A minibinder against a Faecalibacterium XRE family regulator

The starting design is a 79-residue minibinder that lays its first strand alongside a strand of its target, an XRE family transcriptional regulator from Faecalibacterium. All structures and outcomes here are computed predictions, untested by experiment.

Target: MDFPTKIKMAEAVAKVKEAELARRMDTTPQAFNQRMKTGKFKYEELEQMAQAMGAELVVNFRFPDGTEV

Starting design: GNPSSEEIRELAEAAKRSGEFQLRLEFNFPGTGISITEYVSMSKDAARDAIRDILDALKDSPANRRRRAQLEALLKALQ

Backbone model:
Amino acid sequence: MDFPTKIKMAEAVAKVKEAELARRMDTTPQAFNQRMKTGKFKYEELEQMAQAMGAELVVNFRFPDGTEV
Amino acid sequence: GNPSSEEIRELAEAAKRSGEFQLRLEFNFPGTGISITEYVSMSKDAARDAIRDILDALKDSPANRRRRAQLEALLKALQ
């Protein structure tokens, strides 16, 4: 499962259309669509995206014993 | 858990030995009970880049102090 698919699932849960998410991210729908094709987002962009959808972003590093930081 | 700097160092050494670096990304929707989760496997260098990216975005404030300290310790341990 690629990360852009997970973002689309999050959009559905939030009931935020992708074009509206793009606007909340201060970009155009076209530019955002290109970013979704690459799937490469910086942390700040993920944080903005989460906030725009009314979600909390959790980013934890997972280690071999299952511990997270 | 809230691992100490010493625990973070031990975790980092274990990850370097195994070559396993994994990130859990989650959008958690309060009040719904729904979370959208992705696991991303990465190299040591990519993990270090991700940590730097997070540190650049986290403001240096009392609210972020503990998290920044954890990430700084992890970044140092992954050198």

Binder Q22, R24, E26 and N28 make backbone hydrogen bonds with target R62, N60, V58 and E56. The alternating binder side chains, L23, L25, F27 and F29, meet a largely hydrophobic surface, while the binder's helices cover target Y43, F61, F63 and V69. Each variant alters the binder and is compared with the working design, the best so far.

What do L25I, I51L and L58I do? Strand residue L25 touches target F3 and V59, helical I51 meets target F61, and loop residue L58 grazes target Y43. The variant outperforms the start in silico and becomes the working design. I25 adds target L46, L51 keeps its partner, and I58 has no steady contact. Isoleucine may fit the hydrophobic patch better, though no change is tested alone.

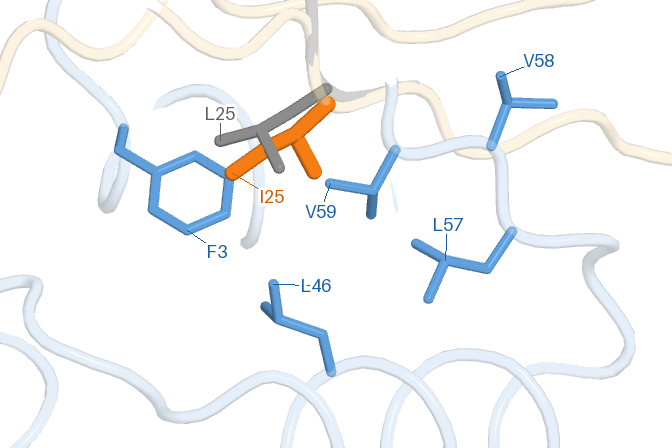
L25I near target F3, L46 and V59, with the old side chain gray, the new one orange and target residues blue. Each close-up shows one of several predicted models, with close polar atoms joined by dashes; the text follows the consensus of the predictions, so the two can differ.

How about T37D, E38D and I54A? On the second strand, T37 bonds to target K6 through its backbone and E38 through a salt bridge; helical I54 touches target Y43 and V59. In silico, this underperforms by a wide margin. D37 keeps its bond, but D38 loses the bridge and A54 loses target V59, suggesting the shorter side chains lack reach.

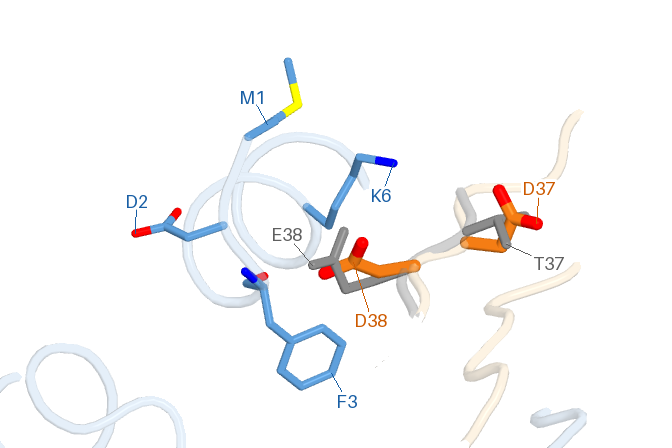
E38D and T37D beside target F3 and K6.

What follows from Q22R, R24L and R67Q? Q22 lies against target R62, R24 forms a salt bridge with target E68, and R67, on the third helix, hydrogen-bonds to target V59 and N60. The variant underperforms in silico. The strands stay paired, but the bridge and position 67's bonds disappear, a plausible cost.

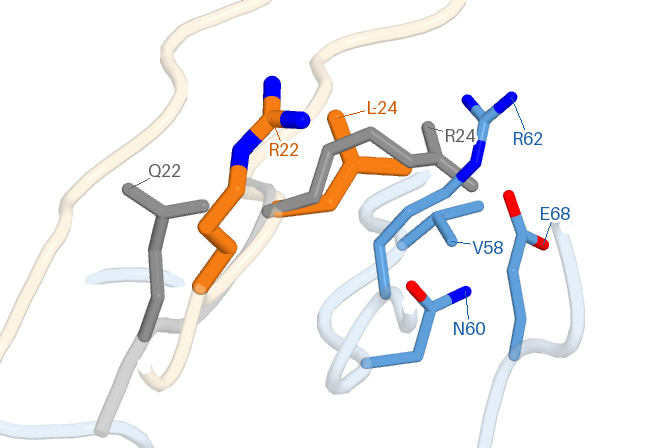
R24L and Q22R with target N60, R62 and E68.

How do P3A, F21Y, Q22P and F29Y fare? P3 touches target T67 and V69, F21 target F61, Q22 target R62, and F29 a patch including target A10, V13 and M53. Together they underperform in silico. A3 lets go, Y21 only grazes its partner, and Y29 bonds to target A10's backbone but loses target M53. P22 stays paired, so reduced hydrophobic contact may be responsible.

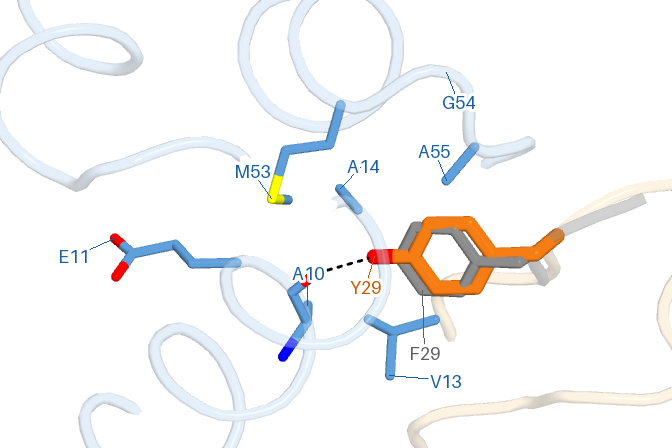
F29Y among target A10, V13, A14 and M53.

What about G1F, I54V and L78E? G1 brushes target E68, I54 meets target Y43 and V59, and L78, on the third helix, touches target F61. The result underperforms heavily in silico. F1 finds target T67, V54 trades target V59 for F61, and E78 disengages. A charge probably suits that aromatic neighborhood poorly.

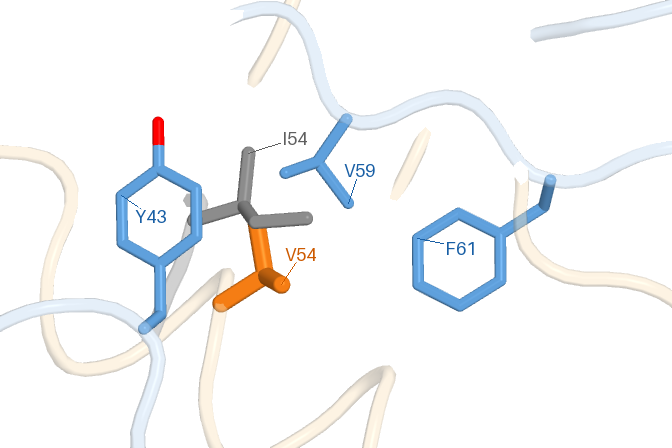
I54V near target Y43, V59 and F61.

Where do A15V, P30R and R67Q lead? Helical A15 touches target P64, loop residue P30 meets target E56, and R67 bonds to target V59 and N60. This set greatly underperforms in silico. V15 shifts to target F63 and R30 forms a salt bridge with target E56, while Q67 loses its bonds. That loss, or a loop loosened without proline, may outweigh the bridge.

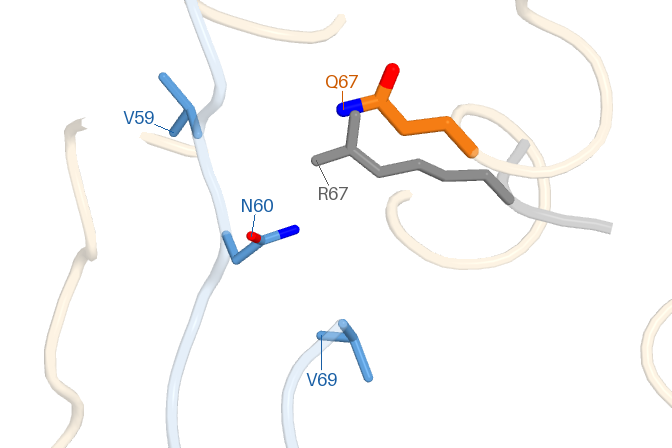
R67Q beside target V59, N60 and V69.

What happens with Q22M, N28R, E38H and R67Q? Q22 and N28 pair with target R62 and E56, E38 bridges to target K6, and R67 bonds to the target strand. The combination outperforms in silico, and all four changes carry forward. Pairing holds, R28 adds target V58, and H38 rests against target D2, F3 and K6. These contacts may compensate for the lost salt bridge and position 67's lost bonds.

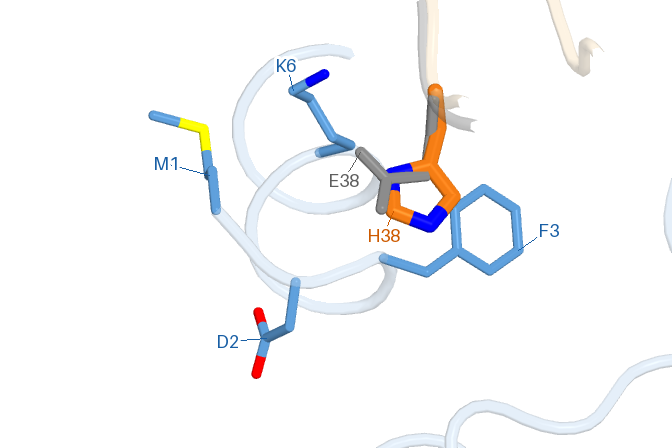
E38H with target D2, F3 and K6.

What comes of P3R, F21W and R24S? P3 touches target T67, F21 meets target F61, and R24 bridges to target E68 while near the like-charged target R62. In silico, the variant underperforms sharply. R3 makes only glancing contact, W21 moves to target F63, and S24 bonds to target N60's backbone. Losing the bridge may cost more than relieving the repulsion saves.

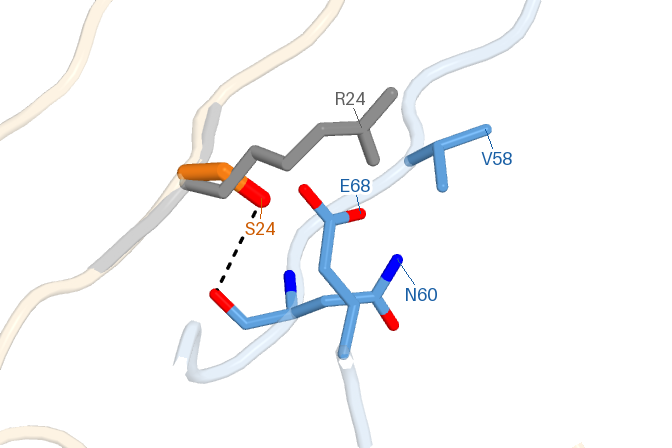
R24S near target N60 and E68.

What if M22Q, R28N and H38E restore three original residues? M22 pairs with target R62, R28 touches target V58, and H38 covers target D2, F3 and K6. The reversal underperforms substantially in silico. The bridge to target K6 returns, but contacts with target V58 and D2 vanish. Since Q67 remains, the earlier gain likely depends on something among these three positions.

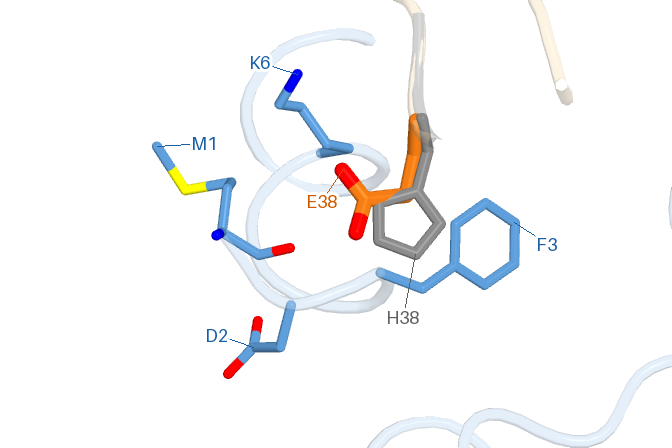
H38E beside target D2, F3 and K6.

How does the design take R28S, F29M, I36L and H38L? R28 touches target V58, while F29, I36 and H38 line the target's first helix, from F3 to A14. It underperforms severely in silico, and no reliable placement emerges. There are no contacts to interpret, though reshaping so much of one surface may spoil its fit.

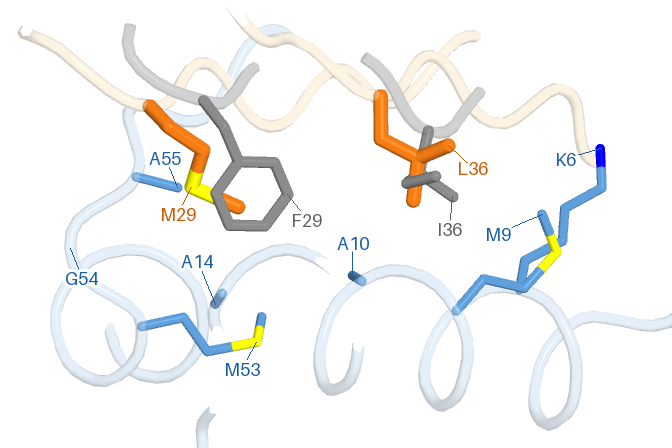
F29M and I36L with target K6, M9, A10 and M53.

And F21Y, I25E, F27N and L74P? F21 and L74 touch target F61, I25 meets target F3, L46 and V59, and F27 nestles among target residues including M49, M53 and L57. This variant underperforms drastically in silico, leaving the binder's position uncertain. Burying polar groups and putting proline in a helix are both plausible causes.

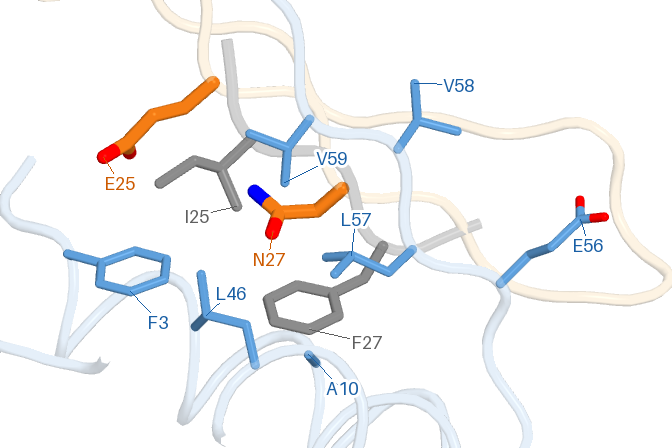
F27N and I25E, overlaid on the working design's pose, near target F3, L46 and L57.

What is the effect of R24E, I25Q, D53T and L74N? R24 bridges to target E68, I25 occupies its hydrophobic patch, helical D53 bonds to target Y43's backbone, and L74 touches target F61, F63 and V69. They underperform by far in silico. E24 gains a bridge to target R62, but Q25 scarcely makes contact, T53 disengages, and N74 retains only target F61. The new charge pair apparently cannot replace the lost packing.

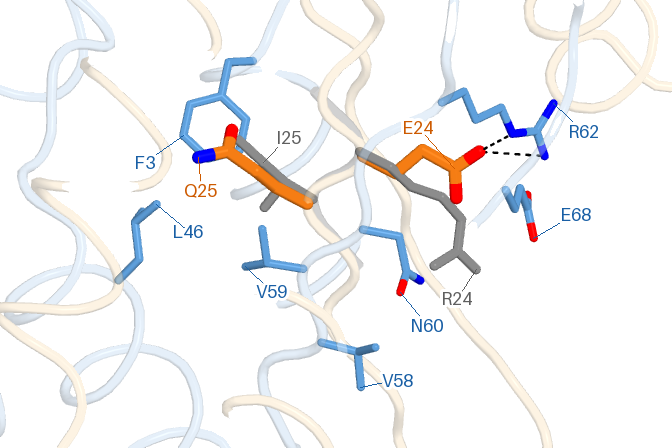
R24E and I25Q with target F3, L46, R62 and E68.

What do R28N, H38F, L51I and I58L bring? R28 touches target V58, H38 the target's N-terminal region, L51 target F61, and I58 now target Y43. The variant markedly underperforms in silico. F38 trades target D2 for I7, the other three side chains' contacts fade, and binder I25 and F27 lose target F3. Phenylalanine might disturb the packing there, but its effect is not isolated.

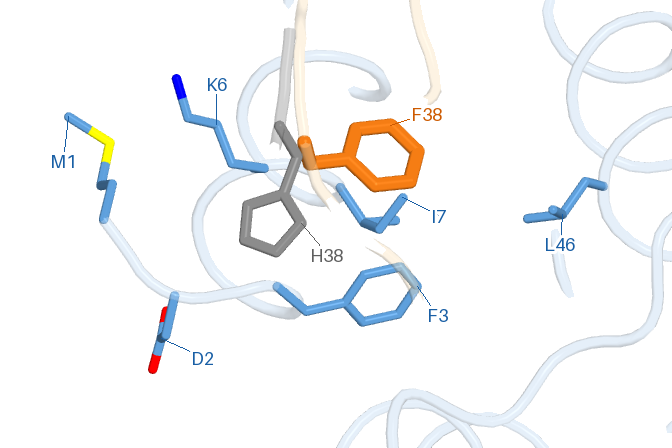
H38F among target D2, F3, K6 and I7.

How do E26Y, H38N and A50V compare? E26 pairs with target V58, H38 touches target D2, F3 and K6, and helical A50 skims target F61. In silico, they underperform. Y26 and V50 gain side-chain contact with their partners, while N38 loses target D2 and binder R28 leaves target V58 to bridge with target E56. These mixed shifts offer no clear explanation.

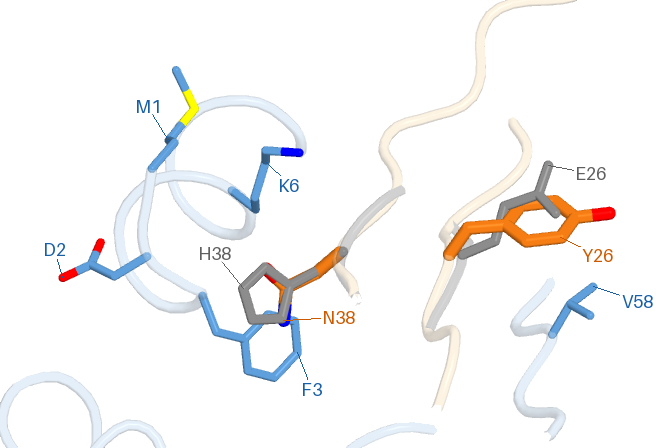
H38N and E26Y with target D2, F3, K6 and V58.

What about M22R, L23K, D53V and L74F? M22 pairs with target R62, L23 touches target V59 and F61, D53 meets target K42 and Y43, and L74 spans target F61, F63 and V69. This set underperforms strongly in silico. R22 approaches a like charge, K23 sits against hydrophobic partners, V53 loses a hydrogen bond, and F74 loses target V69. The added positive charges are likely contributors.

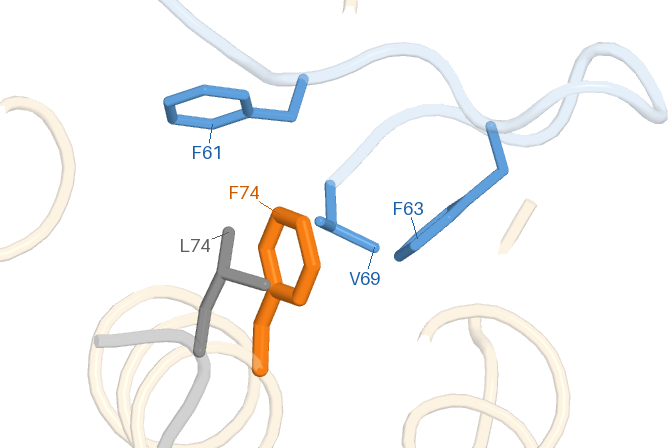
L74F beside target F61, F63 and V69.

What happens under S5E, M22Q, R28N and K44V? Helical S5 and K44 have no lasting target contact, whereas M22 and R28 pair with the target strand. The variant underperforms in silico. E5 and V44 stay uninvolved, Q22 adds a hydrogen bond to target R62, and N28 loses target V58, consistent with a useful role for arginine here.

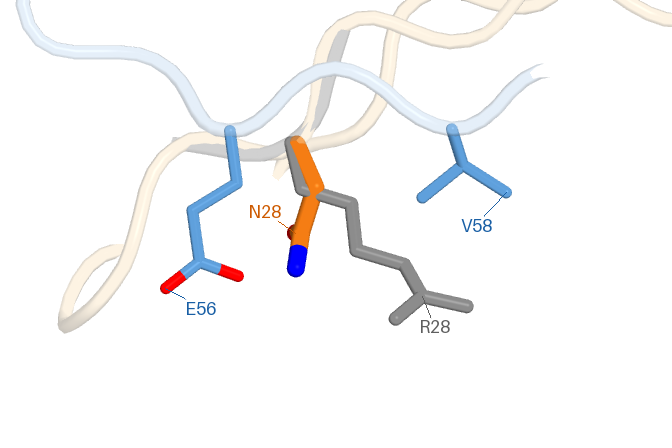
R28N near target E56 and V58.

Where do L23G, F29L and A57P leave the design? L23 touches target V59 and F61, F29 fills its patch around target V13, and helical A57 meets target Y43 and E44. It underperforms in silico. P57 keeps its contacts, but G23 hardly reaches the target and L29 loses target A10 and M53. The smaller residues probably leave gaps, and proline may strain the helix.

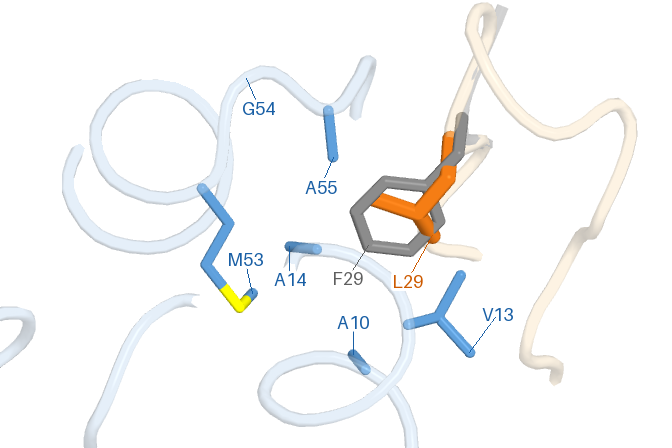
F29L among target A10, V13, A14 and M53.

The best design overall combines L25I, I51L and L58I with Q22M, N28R, E38H and R67Q. It outperforms the start in silico, with a confidently predicted interface.

Final design: GNPSSEEIRELAEAAKRSGEFMLRIEFRFPGTGISITHYVSMSKDAARDALRDILDAIKDSPANRRQRAQLEALLKALQ

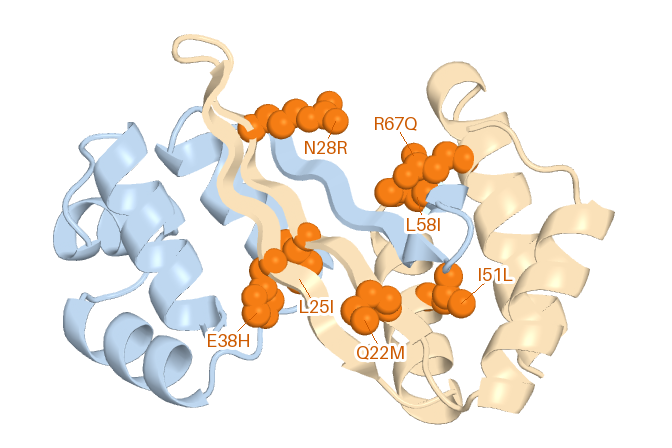
The final complex, with the target pale blue, the binder pale orange and changed side chains as orange spheres.

For this target, the predictions favor a binder strand paired with target E56 through R62, carrying aliphatic side chains at binder positions 23 and 25 and phenylalanines at 27 and 29. Around it, they favor binder I54 against target Y43, L74 against target F61, F63 and V69, R24 bridging to target E68, R28 over target V58, and H38 beside target D2, F3 and K6. Because the changes come in groups, each preference is an inference. The predictions argue against shrinking the hydrophobic anchors, making them polar or charged, or giving up close packing for a new salt bridge.